The target is the Activator of Hsp90 ATPase homolog 1-like protein from Salinicoccus, or possibly one domain of it.

Target sequence: MTERIDEANLMISAPQETLYQAFLKEEAFKSWFTPNDMTSEIESFDPTEGGTFVVNLFYDDEEATGKTAGNTDRFTGTFKVLNPYNRVVFDIDFDTEDEQYKAVMEQEWTLIDQGNETEVNVVCRNVPDGVDQTEHERALILNLYRLADYVGATE

Starting minibinder, 66 residues: SRRYRVRVDRPVLRAALSGEDAEETAANLEIIDDDGSDSVLVSVNADVLVDLAMRGGSLQVRFEKQ

Modelled complex:
Amino acid sequence: MTERIDEANLMISAPQETLYQAFLKEEAFKSWFTPNDMTSEIESFDPTEGGTFVVNLFYDDEEATGKTAGNTDRFTGTFKVLNPYNRVVFDIDFDTEDEQYKAVMEQEWTLIDQGNETEVNVVCRNVPDGVDQTEHERALILNLYRLADYVGATE
Amino acid sequence: SRRYRVRVDRPVLRAALSGEDAEETAANLEIIDDDGSDSVLVSVNADVLVDLAMRGGSLQVRFEKQ
């Protein structure tokens, strides 16, 4: 069975360490990982290998149908790999009984030092069938640009 | 809505402004600096940003550090 891969990349003018730290700070993660047209609440955030985080995403459109309940997407993440300063891997598990969203997605983020820039890649595996690949890759691209914007503002 | 300042290679910009969604793209894109070189600095909303990135990829649509 050929597995679906959803992916994106961006060259960002910032050091690996700066970008890596943006995954481990709750307020940073909230800032760049929250999709456009949504707000978020982070219920918990333990940035250690095996640690978990719980996020509620609220669609700005209160009439939107979320992946889990009402106008929300609630998920639990688990940090699997925290390798300074080049790799972050975590799982995303939506809190739902809807079969189309039940798969546990893996997101692998790699940061490759290119001197004055860092190449940032995200590869998502085992993406739930209910998540449209084109829409998801658009969201991943925006995450990358928001990450770039975040680190540019904090330098 | 939030705006993003990115440098876009001219062929990518031209394609976006002449494609199926050209009117909406133009409404959400402002040229910040165009010196006639092979790229243009623009201010765009999130939807246009992603559209440009899908057309050209990261090498042709670049976030500029302030």

The site is largely helical. Target Ile141, Leu142 and Tyr145 offer a hydrophobic surface among the charged Arg138, Arg146 and Asp149, with Asn9 and Leu10 on a strand and Asn36 and Glu155 in loops. The binder meets it with its third helix, first and fourth strands, and loops. All structures and outcomes are computed rather than measured, with changes in binding reflecting how a structure prediction rates each variant's interface. The parent in each trial is the best design so far.

## Trial 1: L49P and V61L

With L49P and V61L, the design ranks far worse. Binder Leu49 and Val61 both rest against target Tyr145 in the parent, whereas the variant cannot be placed reliably. Proline may disrupt the third helix, but the two substitutions are not separated.

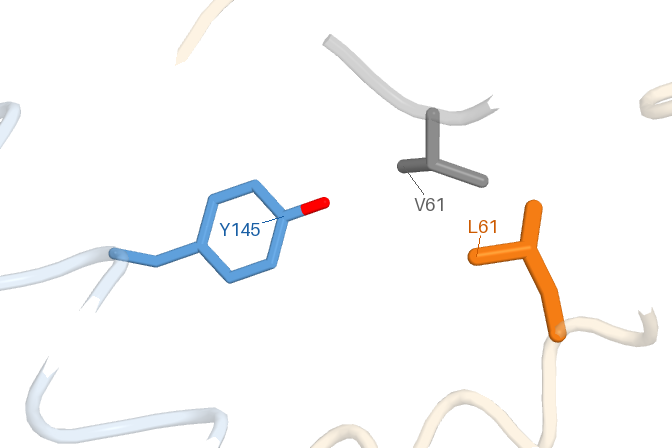
V61L beside target Tyr145, overlaid on the parent's pose, with the old side chain gray, the new one orange and target residues blue. In every panel, a dashed line is a polar contact in that particular model; a bond that most other predictions lack is treated as absent in the text.

## Trial 2: D47E and S58L

Computed binding goes down with D47E and S58L. In the parent, Asp47 grazes target Arg138, while the loop residue Ser58 hydrogen-bonds to target Asn9 and contacts Leu10. Leucine lacks serine's hydroxyl, a possible cause, although the variant's pose is uncertain and D47E may contribute.

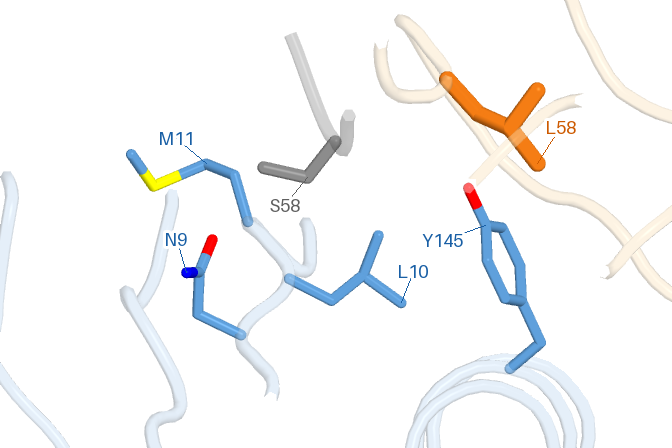
S58L overlaid on the parent's pose, near target Asn9, Leu10 and Met11.

## Trial 3: L49M

L49M alone is strongly disfavored by the calculation. Binder Leu49 lies against target Tyr145, and with methionine no dependable arrangement emerges. Both side chains are hydrophobic, which suggests that leucine's branched shape matters.

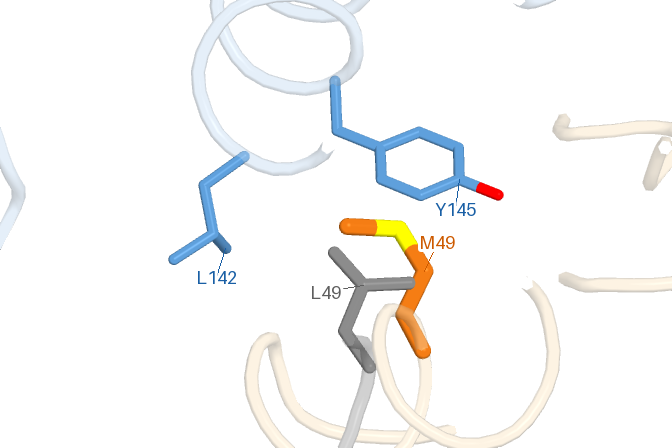
L49M with target Leu142 and Tyr145.

## Trial 4: Y4F and F63Y

The pair Y4F and F63Y ranks far worse. Binder Tyr4 contacts target Leu142 and hydrogen-bonds to Arg146, while binder Phe63 covers target Tyr145, Ala148 and Asp149. One ring loses a hydroxyl and the other gains one; without a trustworthy model of the variant, neither can be singled out.

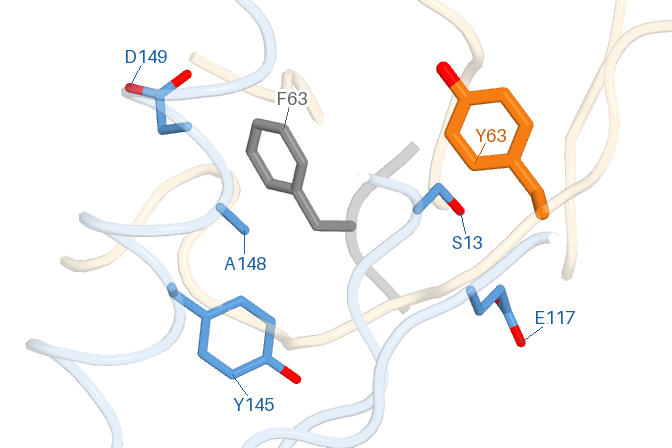
F63Y overlaid on the parent's pose, near target Tyr145, Ala148 and Asp149.

## Trial 5: A46E

With A46E, computed binding goes up sharply. In the binder's third helix, Ala46 touches target Asn36 and Leu142. Glutamate gives up the first contact, keeps the second and forms a salt bridge with target Arg146, the likely source of the gain. Nearby, binder Tyr4 trades target Leu142 for Tyr145 and Asp149. A46E is carried forward.

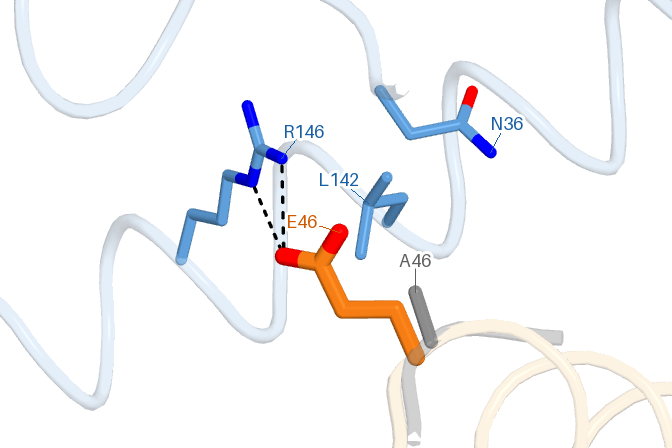
A46E with target Asn36, Leu142 and Arg146.

## Trial 6: M54D and Q60T

M54D with Q60T ranks worse than the new parent. Binder Met54 lies along target Arg138 and Ile141, whereas the short, charged aspartate scarcely reaches Ile141. The binder shifts, and its Thr60 hydrogen-bonds to target Glu117, where Gln60 had no lasting partner. New salt bridges to target Arg138 apparently fail to offset the packing lost at binder positions 54 and 4.

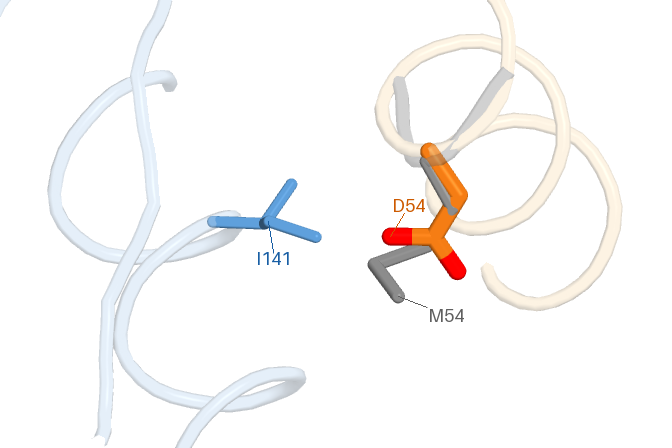
M54D near target Ile141, with the parent overlaid on the new pose.

## Trial 7: F63L

The calculation strongly disfavors F63L. On the binder's fourth strand, Phe63 spans target Tyr145, Ala148 and Asp149; leucine retains only Tyr145. The pose changes, and binder Tyr4 loses its packing against target Tyr145 and Arg146. A broad aromatic ring seems necessary to seat this side of the binder.

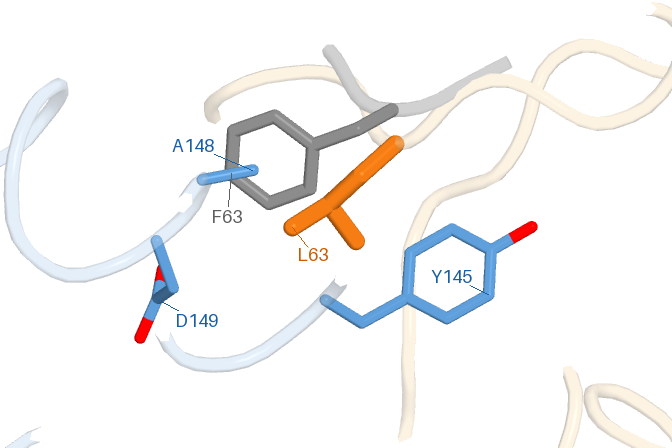
F63L with target Tyr145, Ala148 and Asp149.

## Trial 8: M54D and S58I

Combining M54D and S58I sends computed binding far down. The variant has no credible placement. It lacks both the methionine that meets target Arg138 and Ile141 and the serine that hydrogen-bonds to target Asn9, so either loss could be responsible.

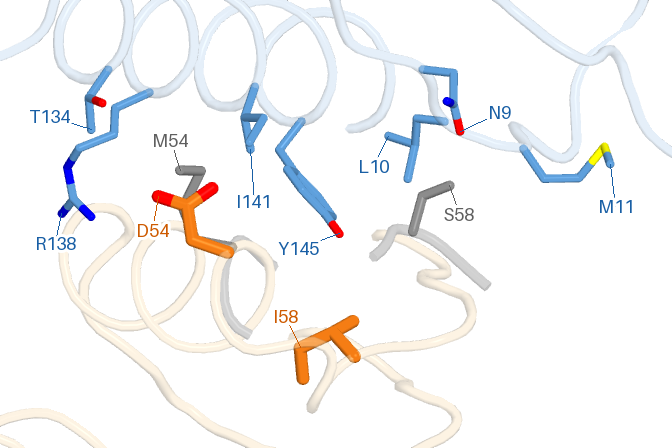
S58I and M54D overlaid on the parent's pose, near target Asn9, Leu10, Arg138 and Ile141.

## Trial 9: S58I

S58I by itself ranks far worse, so it could account for the preceding result without M54D. Binder Ser58 hydrogen-bonds to target Asn9, including its backbone, and sits against Leu10. The isoleucine variant's position is unresolved, but the outcome suggests that this loop needs a small polar residue, consistent with the earlier pair containing S58L.

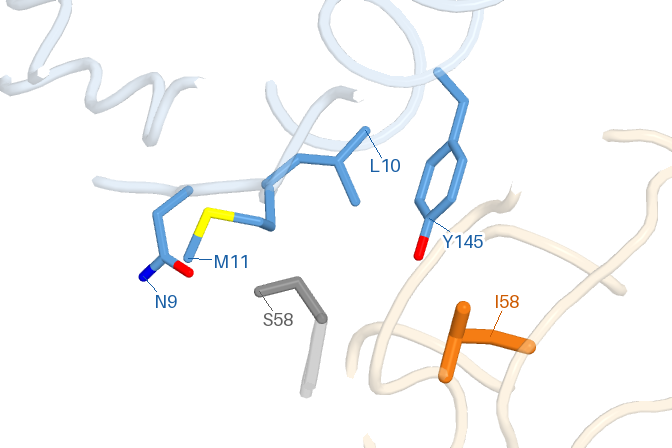
S58I overlaid on the parent's pose, near target Asn9, Leu10 and Met11.

## Trial 10: L49M

L49M, now on the parent carrying Glu46, is again strongly disfavored. Methionine gives up leucine's contact with target Tyr145 and only brushes Ile141 and Leu142. The binder moves, drawing its Tyr4 off target Arg146 and Asp149. Leucine's fit against Tyr145 probably helps align the wider interface.

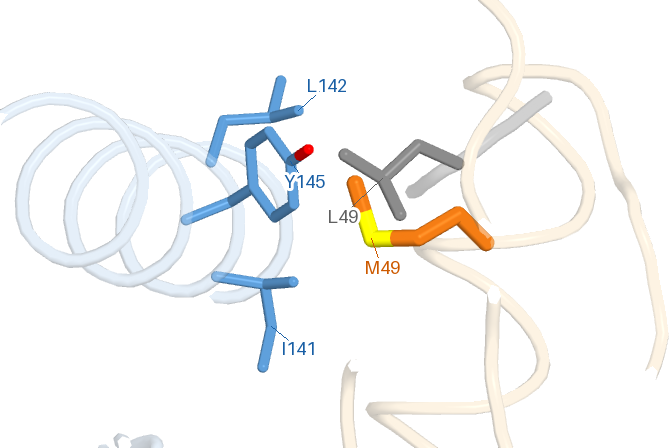
L49M with target Ile141, Leu142 and Tyr145.

## Trial 11: E46Y and D51S

E46Y and D51S together lower computed binding greatly. In the parent, Glu46 pairs with target Arg146 and Asp51 with target Arg138. Neutral replacements can form neither salt bridge, which plausibly explains why the prediction finds no convincing complex, though each one's share is unknown.

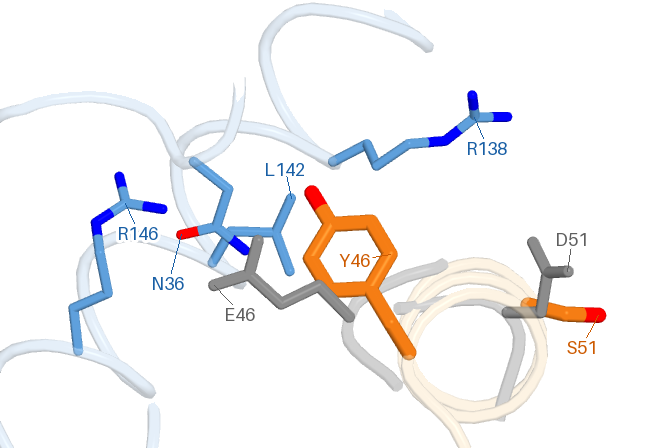
E46Y and D51S with target Asn36, Arg138, Leu142 and Arg146.

## Trial 12: Q60T

On its own, Q60T ranks far worse. Neither glutamine nor threonine at this binder loop position holds a persistent target contact, yet the pose shifts and binder Tyr4 leaves target Arg146 and Asp149. Contacts at position 60 do not explain the result.

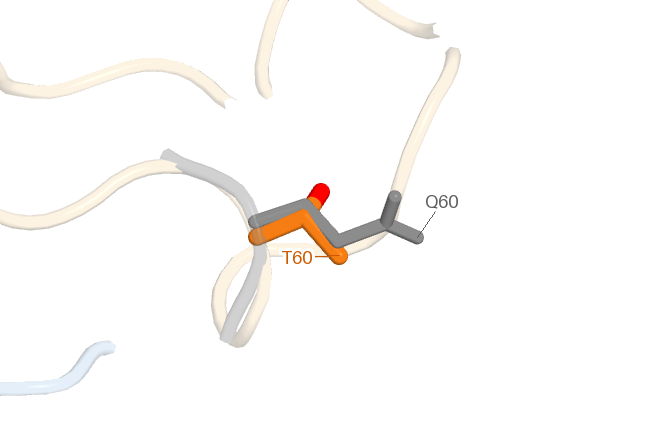
Q60T with the parent overlaid on the new pose and no target residue close enough to draw.

## Trial 13: D47L and V61Y

The variant with D47L and V61Y is heavily disfavored. Binder Asp47 only skims target Asn36 and Arg138, while binder Val61 makes a backbone hydrogen bond to target Tyr145. A bulky tyrosine might crowd that bond, but the variant's placement is unreliable and the lost acid may also matter.

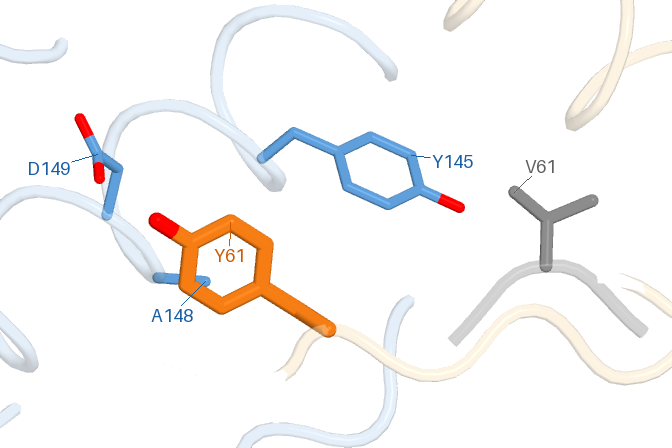
V61Y overlaid on the parent's pose, near target Tyr145, Ala148 and Asp149.

## Trial 14: E46W

With E46W, computed binding goes down steeply. Binder Glu46 touches target Leu142 and pairs with Arg146; the tryptophan variant yields no well-defined complex. A large neutral ring appears unable to replace the charge pairing, in keeping with the pair containing E46Y.

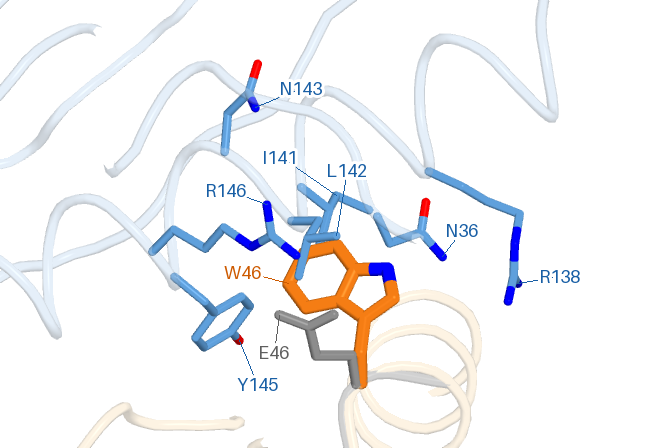
E46W overlaid on the parent's pose, near target Asn36, Leu142 and Arg146.

## Trial 15: Q60T and F63Y

Q60T with F63Y ranks far better. Binder Tyr63 keeps phenylalanine's contacts with target Tyr145, Ala148 and Asp149 and adds a hydrogen bond to Asp149. Binder Val61 regains the packing against target Tyr145 lost with A46E, while Thr60 has no stable partner.

The new hydrogen bond is a plausible contributor, particularly as Q60T alone is disfavored. However, F63Y is not tested alone and ranks far worse alongside Y4F, so the gain belongs to the pair. Both substitutions are carried forward.

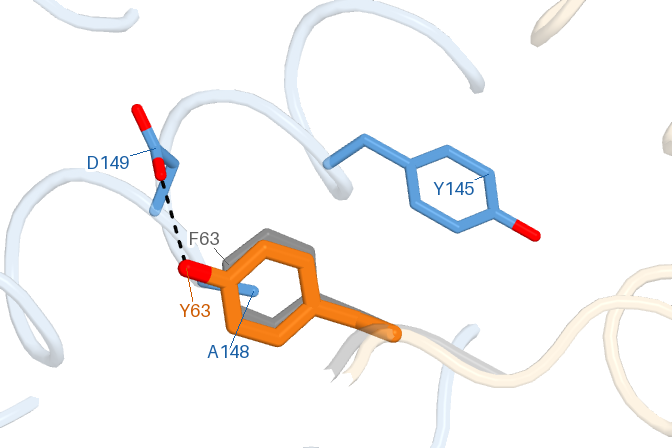
F63Y with target Tyr145, Ala148 and Asp149.

## Trial 16: E46D

E46D is disfavored relative to the updated parent. Aspartate still touches target Leu142 but hydrogen-bonds to Asn36 instead of pairing with Arg146. Binder Asp51 also loses its salt bridge to target Arg138. Since the charge is unchanged, glutamate's extra reach seems to matter.

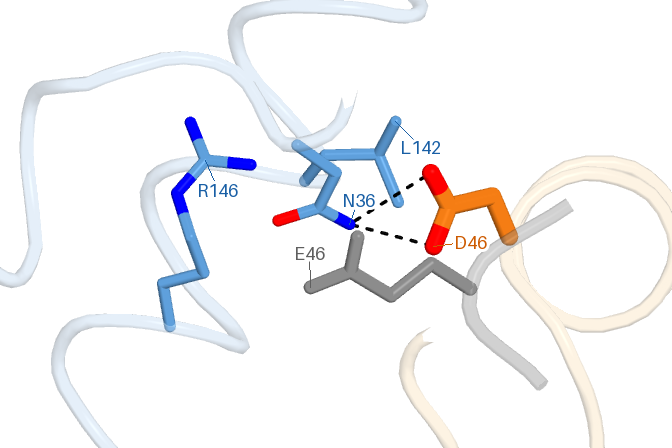
E46D with target Asn36, Leu142 and Arg146.

## Trial 17: K65Y

K65Y brings computed binding down. Binder Lys65 touches target Gly152 and forms a salt bridge with Glu155. Tyrosine keeps the Gly152 contact, reaches target Ser13 and hydrogen-bonds to the backbone of Ala148, but these additions apparently do not make up for the lost charge pair.

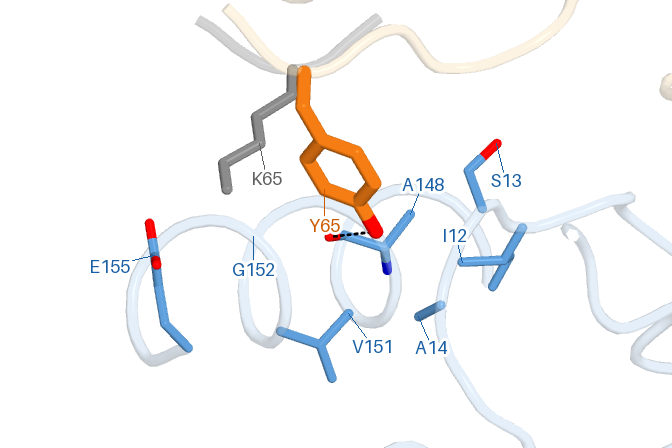
K65Y with target Ser13, Ala148, Gly152 and Glu155.

## What the target wants from a binder

The best design, from trial 15, carries A46E, Q60T and F63Y. It ranks far better than the start, and its interface is predicted with confidence.

Final sequence: SRRYRVRVDRPVLRAALSGEDAEETAANLEIIDDDGSDSVLVSVNEDVLVDLAMRGGSLTVRYEKQ

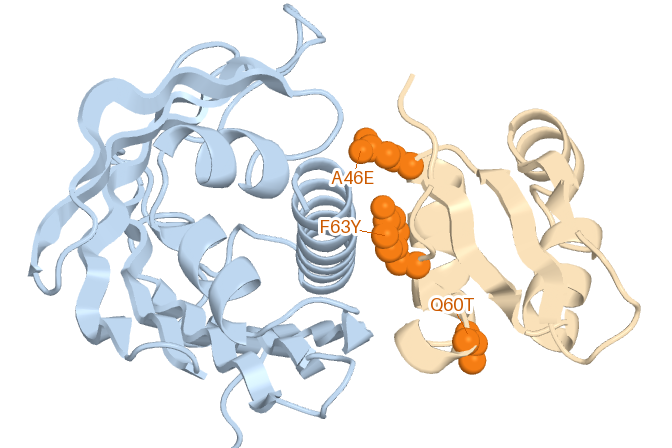
The final complex, with the target pale blue, the binder pale orange and side chains that differ from the start as orange spheres.

The predictions favor a close fit around target Tyr145, supplied by binder Tyr4, Leu49, Ala53, Val61 and Tyr63 and extended along the target helix by binder Val50 and Met54. Single substitutions support leucine at position 49 and an aromatic ring at 63, where tyrosine is favored in combination with Thr60.

Around this core, the favored design matches the target's charges: binder Glu46 with Arg146, Asp51 with Arg138, Arg2 with Asp149, and Lys65 with Glu155. The calculation prefers an acid with glutamate's reach at binder position 46, a small hydrogen-bonding serine at 58, and lysine over tyrosine at 65.

The predictions argue against a bulky neutral residue or shorter acid at 46, methionine at 49, a large hydrophobic residue at 58, and loss of the ring at 63. They also caution against judging a substitution outside its context, since Q60T is strongly disfavored alone yet belongs to the best design.